The surface this binder covered on its target, an antibiotic biosynthesis monooxygenase, consisted of one face of a helix, the loop following it, and an arginine from a nearby strand. The helix carried several charged side chains, while the loop offered mostly small residues and exposed backbone.

The target sequence: MDVVVRTYTGKGSKELFSLLEKHKAEVEKLMRAVKGFESYTLARSSDGEGGLSMTVCHDKAGTEESVKLAREWISKNAAGINVDAPKVSMGSIIIHATK

The starting design, a 93-residue minibinder: SEEEELFRIYKALREGDPSSITGRQFRNAGKYYFQEVADEKGADAERTRRFLNSPAAERLLREMFRAFRRGDEAAFRRLLSRLIDEFRRFFRQ

In silico complex, binder last:
């Protein structure tokens, strides 16, 4: 299983997360359509100035697809906001535990 | 490819209401895309900003916006291909 984290700390990140929250049902539906989708978490940072997403897929092809879909959605829907691109971090999962 | 990804982004913007898309919004969509792709290649935001403000990129984006507005897909695809070539050339070191 693979993970991708997209971390937004730059210009427009607060406004972006307000937009994402407004469209959360659409964003969830988009991520669930990713081949090999396992989980998706979208969270505001504690200071409220930005946030992150964490996407888990069965393999790297899934996390790469999720990055392309997220990039496409934001480029299209957040064009009215001057948004800085996120830092994107990918990895192979060592432990994936849920309650 | 970058070319196909960026084409899908602009096609989706056009399927909404292209008359409602300003030149600023058109540029912002491209800017965000190029910033993310360049960051994946290790380039900083300053280098990406320099590309986007280059005379070649600005002219191509302006011409692409005109083609987008008039629905000229063939012209848009040619201009997009040239913009991606400029992007790749700019980040080749």
């Amino acid at each position: 299983m693979d993970v991708v984290v997209r971390t937004y700390t730059g210009k427009g990140s607060k406004e972006l997360f307000s937009l994402l929250e407004k469209h959360k049902a659409e964003v969830e539906k988009l991520m669930r359509a990713v081949k090999g989708f396992e989980s998706y978490t979208l969270a505001r940072s504690s200071d409220g100035e930005g946030g992150l997403s964490m996407t888990v897929c069965h393999d790297k092809a899934g996390t790469e697809e999720s990055v392309k879909l997220a990039r496409e959605w934001i480029s299209k829907n957040a064009a009215g906001i001057n948004v800085d691109a996120p830092k994107v971090s990918m990895g192979s999962i060592i432990i994936h535990a849920t309650k | 490819s970058e070319e196909e990804e960026l084409f899908r982004i602009y096609k989706a913007l056009r399927e909404g209401d292209p008359s409602s898309i300003t030149g600023r919004q058109f540029r912002n969509a491209g800017k965000y895309y190029f910033q993310e792709v360049a960051d994946e290649k290790g380039a900083d935001a300053e280098r990406t900003r320099r590309f986007l403000n280059s005379p070649a990129a600005e002219r191509l984006l302006r011409e692409m916006f005109r083609a987008f507005r008039r629905g000229d897909e063939a012209a848009f695809r040619r201009l997009l291909s040239r913009l991606i070539d400029e992007f790749r050339r700019f980040f080749r070191q």

All structures and binding effects here were computed, and would need experiments to confirm them.

At the start, the binder's first helix lay against target residues R71, E72, S75 and K76. Its second helix followed the target loop from A79 to P86 and also reached R6 and R71. Each design made one change to the best sequence so far, which I'll call the template.

The first design changed Y to F at position 32, in the binder's second helix, and the predicted interaction gained strength over the start. The tyrosine had rested against target R71, I74, S75 and the stretch from V83 to P86, with a hydrogen bond to R6. Phenylalanine gave up that bond and the S75 contact but kept the rest. Elsewhere, binder Y33 met target E72 and binder Q35 met target A85, while binder I9, L13 and N28 each lost a contact. My reading is that the ring suited this largely nonpolar patch without needing a hydroxyl. This became the template.

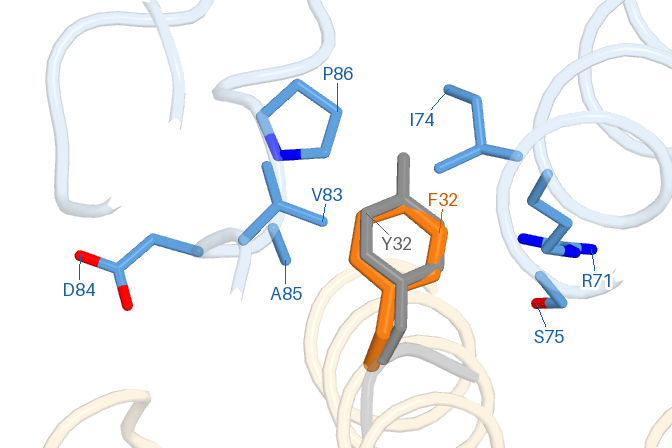
Y to F at position 32, with the old side chain in gray, the new one in orange and target residues, including R71, I74 and V83 to P86, in blue. Throughout, dashed lines are the polar contacts of just the one model drawn; a bond that most other predictions lack is treated as absent in the text.

Next came A to I at position 12, in the first helix, and if I had to sum up the prediction, it'd be "far worse". Alanine had only grazed target K76. With isoleucine, the binder could not be placed on the target with any confidence, so there were no new contacts to inspect. Isoleucine branches right beside the backbone, which may have been awkward at this spot in the helix. The template kept its alanine.

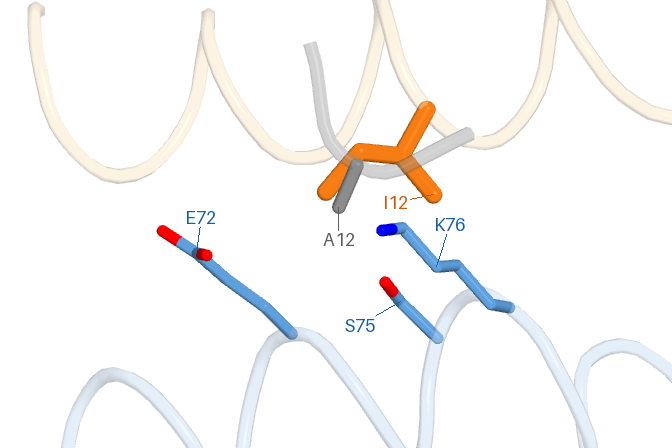
A to I at position 12, with target E72, S75 and K76.

The binder was then modified by A to Y at position 29, in the second helix, and its predicted affinity fell sharply. The alanine's methyl group had sat against target S75, whereas the tyrosine variant gave no reliable bound arrangement. Probably the two proteins came too close here to leave room for a ring. The change was dropped.

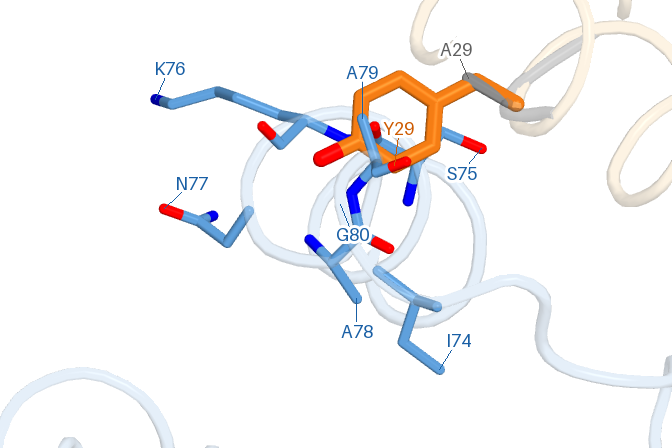
A to Y at position 29, with the variant overlaid on the template's pose beside target I74 to G80.

For D to Q at position 39, further along the second helix, computed affinity rose greatly relative to the template. The short aspartate had hardly reached target A85, but glutamine made a hydrogen bond to the backbone of target P86. Binder Q35 also gained a backbone hydrogen bond to A85, and binder L13 and N28 recovered contacts with target K76 and A79, although binder Q25 lost target G80. A longer, neutral amide can donate a hydrogen bond to a backbone carbonyl, as a charged aspartate cannot, which plausibly helped the helix settle along the loop. This design became the template.

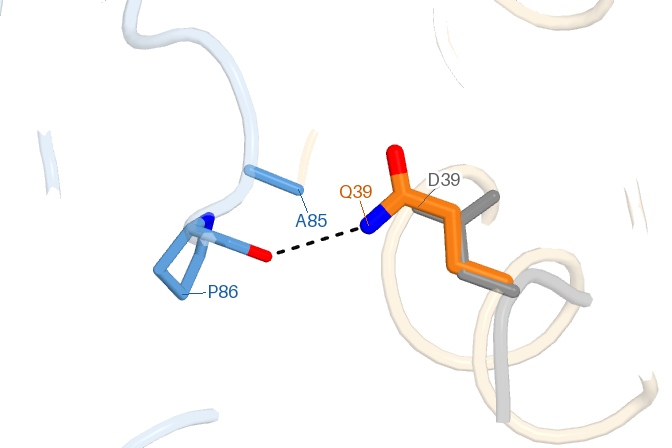
D to Q at position 39, with target A85 and P86.

The design with E to R at position 15, in the first helix, was expected to bind on par with the template. Glutamate had formed a salt bridge with target K76, and arginine formed one with target E72 instead. Binder E36 also picked up a contact with target V88. With opposite charges a turn apart on the target helix, the reversal apparently traded one ion pair for a comparable one. The template stayed as it was.

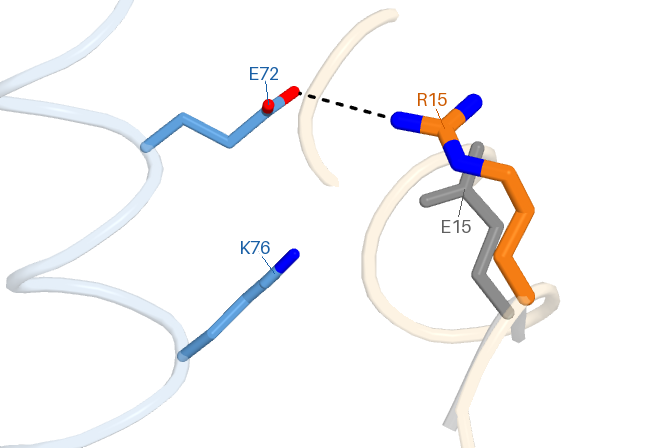
E to R at position 15, with target E72 and K76.

Changing F to D at position 32 had a strongly unfavorable effect on modelled binding. The ring had lain across target R71, I74 and V83 to P86, and with aspartate no convincing complex emerged. The likely costs were the lost nonpolar surface and a negative charge placed near target D84. Phenylalanine stayed.

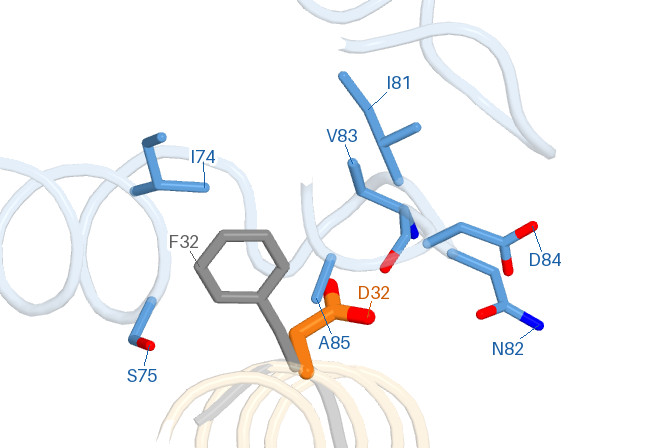
F to D at position 32, with the variant overlaid on the template's pose beside target I74, S75 and I81 to A85.

With F to W at position 32, the predicted interaction lost a great deal of strength against the template. Tryptophan kept the ring's partners except target D84 and added a hydrogen bond to the backbone of V83. Elsewhere, binder R8 gained packing against target E72, but binder A12 lost target K76 and binder N28 no longer nestled against target A79 and N82. I suspect the larger ring fitted only at the expense of other parts of the interface. It was not kept.

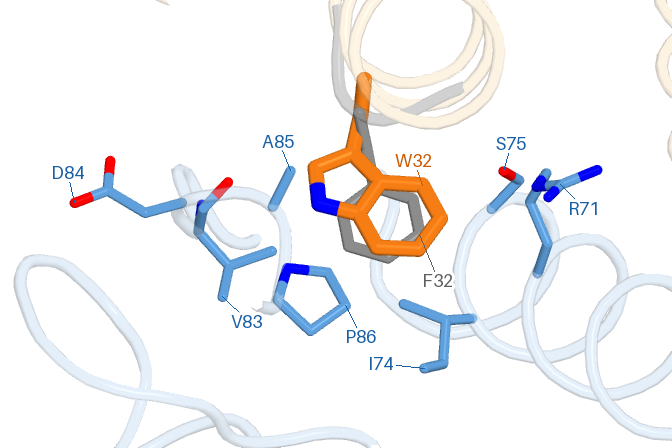
F to W at position 32, with target R71, I74, S75 and V83 to P86.

For Q to F at position 25, early in the second helix, my short version of the prediction would be "much worse". Glutamine had leaned on target A79. Phenylalanine only brushed target S75, A78, I81 and N82, and the whole binder shifted. Binder Q35 lost its hydrogen bond to target A85, and binder N28 and R49 lost packing against target N82 and D84. The rigid ring seems to have displaced the binder without finding a good seat itself, and the template was unchanged.

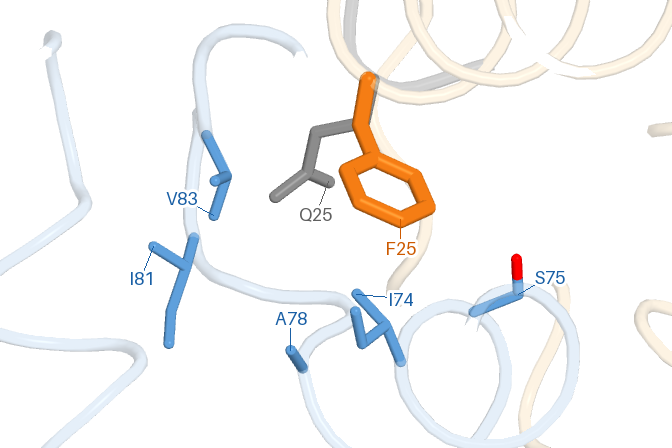
Q to F at position 25, with the old binder overlaid on the new pose beside target I74, S75, A78, I81 and V83.

Another design put Q to I at position 25, and modelled affinity fell steeply. In place of glutamine's contact with target A79, isoleucine made only glancing contact with A79 and G80. Binder L13 came away from target K76, and binder N28 from target N82. Both hydrophobic replacements had fared badly, suggesting that this end of the loop suited a flexible, polar neighbor. Glutamine remained.

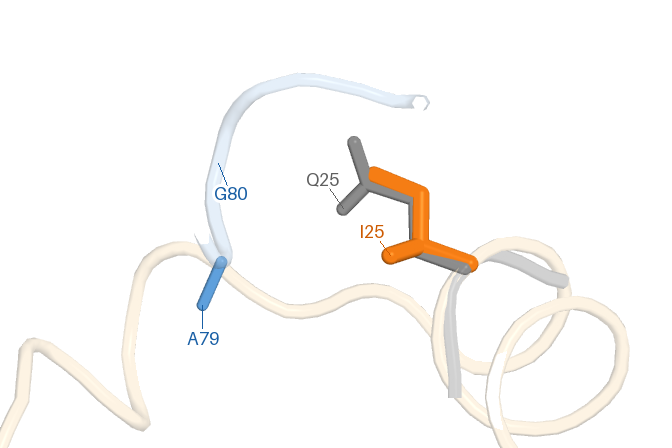
Q to I at position 25, with the old binder overlaid on the new pose beside target A79 and G80.

For A to L at position 12, predicted affinity rose relative to the template. Alanine had touched only target K76, while leucine reached both E72 and K76, whose hydrocarbon stems can give a nonpolar side chain something to lie against. The gain came even though binder L13 lost target K76 and binder Q39 lost its hydrogen bond to target P86. Leucine and isoleucine are the same size, so shape probably separated them: leucine branches further out and sits more comfortably in a helix. Isoleucine had been tried on an earlier template, however. The leucine design became the template.

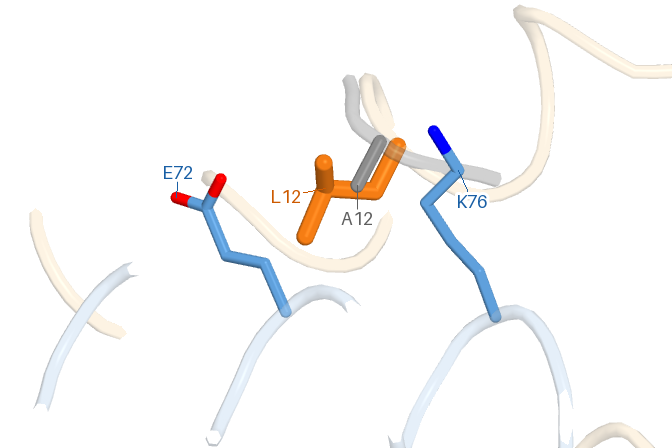
A to L at position 12, with target E72 and K76.

The design with F to S at position 32 was expected to bind far more weakly than the template. Serine hydrogen-bonded to the backbone of target V83 and A85, but all the ring's packing disappeared. Binder Y33 gained target S75, while binder L12 lost target K76 and binder N28 lost its hold on target A79. The new hydrogen bonds apparently could not make up for the missing ring, and the change was set aside.

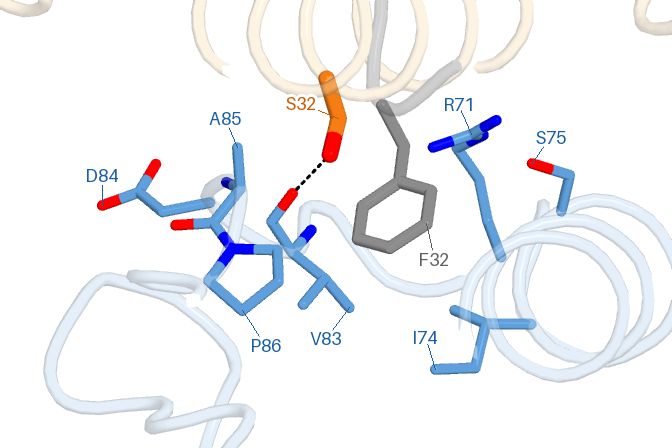
F to S at position 32, with target R71, I74, S75 and V83 to P86.

Changing Y to F at position 10, in the first helix, had essentially no effect on computed binding. Neither residue made a consistent contact with the target, so the hydroxyl presumably had little to do with the interface. The template kept its tyrosine.

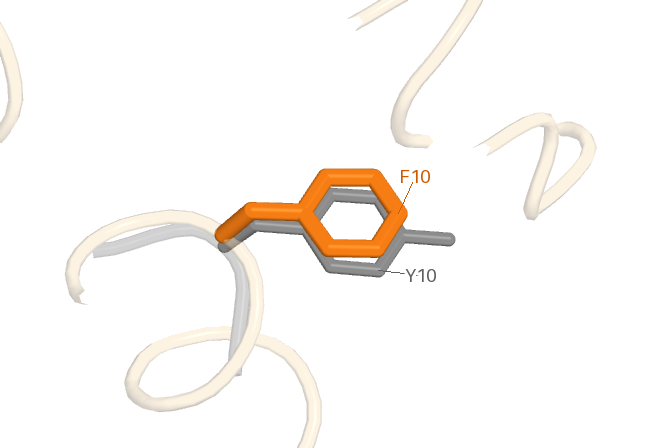
Y to F at position 10, with no target residue close enough to be drawn.

With A to L at position 29, the modelled interaction lost much of its strength against the template. Leucine kept alanine's contact with target S75 and added A79, but neighboring binder N28 stopped packing against target A79 and I81. Taken with the tyrosine result, this suggested that a small residue here let the second helix lie close to the loop. Alanine was retained.

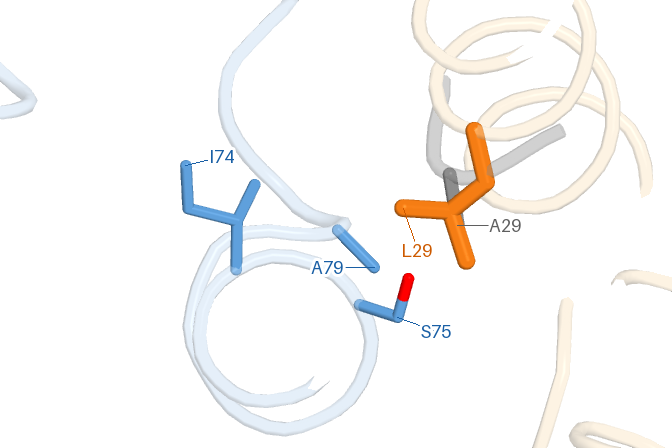
A to L at position 29, with target I74, S75 and A79.

If I had to sum up the prediction for E to Y at position 36 in a word, it'd be "worse". This second-helix glutamate had formed salt bridges with target R6 and R71 while resting against R71 and P86. Tyrosine spread across target V67, R71, A85, P86 and V88, and binder Q39 regained its hydrogen bond to P86, but both salt bridges were gone. The broader contact seemingly counted for less than the charge pairing, and the template stood.

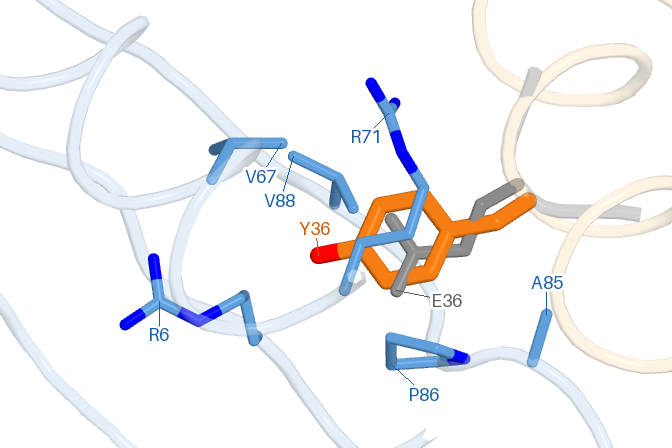
E to Y at position 36, with target R6, V67, R71, A85, P86 and V88.

The binder was next modified by E to Q at position 36, and its predicted affinity fell. Glutamine, nearly the same shape as glutamate, preserved the packing against target R71 and P86 but formed neither salt bridge. No other contacts changed, making this the cleaner evidence that the negative charge mattered. Glutamate stayed.

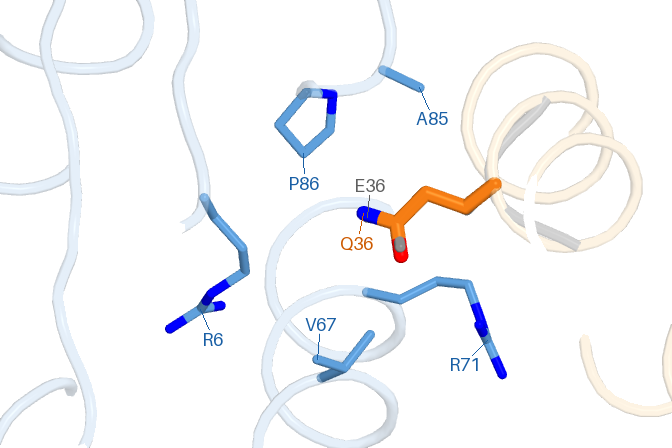
E to Q at position 36, with target R6, V67, R71, A85 and P86.

For F to T at position 32, computed affinity dropped far below the template's. Threonine touched target V83 and A85 and hydrogen-bonded to the V83 backbone, but lost the ring's contacts with R71, I74, D84 and P86. Binder I9 and Y33 gained contacts on the target helix, while binder L12 lost target K76, and binder Q25 and N28 each lost an interaction with target A79. Like serine, threonine looked too small to span helix and loop, and it was not carried forward.

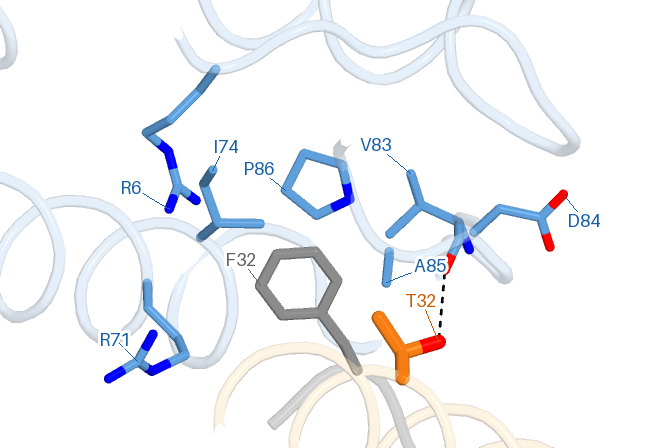
F to T at position 32, with target R6, R71, I74 and V83 to P86.

The design with F to Y at position 32 was expected to bind about as well as the template. Tyrosine restored the hydrogen bond to target R6 and kept the ring's packing apart from R71, and binder Q39 again bonded to the backbone of target P86. Phenylalanine's earlier advantage therefore seemed to depend on the surrounding sequence, which now differed at positions 12 and 39, though the contacts did not clearly explain why. The template kept phenylalanine.

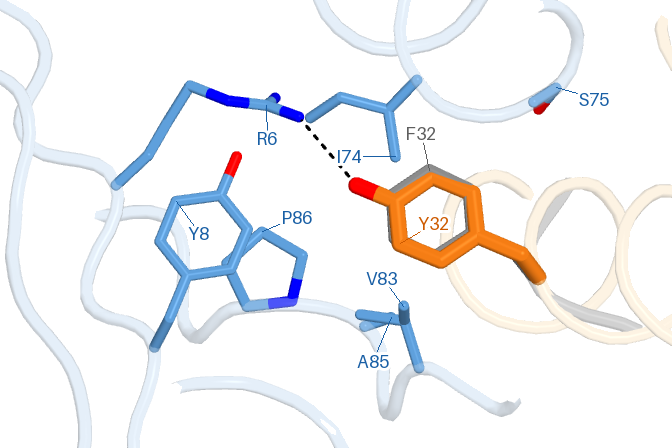
F to Y at position 32, with target R6, Y8, I74, S75, V83, A85 and P86.

The best design overall combined Y to F at position 32, D to Q at position 39 and A to L at position 12. It was predicted to bind far better than the start, with a confidently modelled interface.

Its sequence: SEEEELFRIYKLLREGDPSSITGRQFRNAGKFYFQEVAQEKGADAERTRRFLNSPAAERLLREMFRAFRRGDEAAFRRLLSRLIDEFRRFFRQ

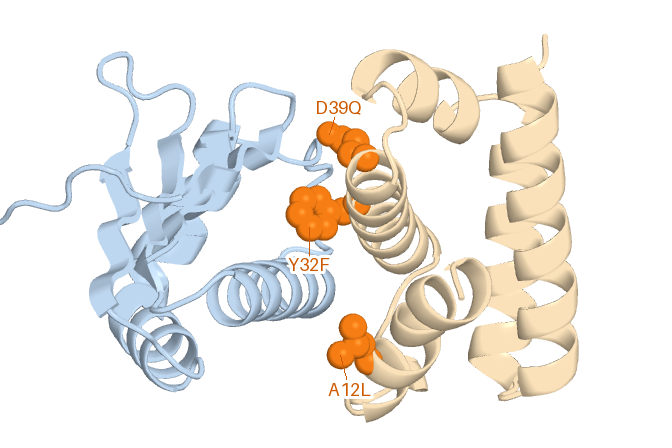
The whole final complex, with the target in pale blue, the binder in pale orange and the side chains that differ from the start as orange spheres.

Taken together, the predictions favored a binder whose second helix carried most of the interface. Position 32 needed a single aromatic ring, F or Y, lying across target I74 and V83 to P86. Position 36 did best with a negative charge between target R6 and R71. Along the loop, the preferred binder residues were a small alanine at 29 and glutamines at 25 and 39, although the Q39 hydrogen bond was absent from the final model. On the first helix, leucine at 12 suited the stems of target E72 and K76. The final model also had backbone hydrogen bonds from binder N28 and Q35 to target A79 and A85, and salt bridges from binder R8, E40 and R49 to target E72, R71 and D84, respectively, though none of those binder positions was varied.

The predictions were indifferent to the changes at binder positions 10 and 15. They argued against small polar residues or tryptophan at 32, removing the charge at 36, added bulk at 29, large hydrophobic residues at 25 and isoleucine at 12.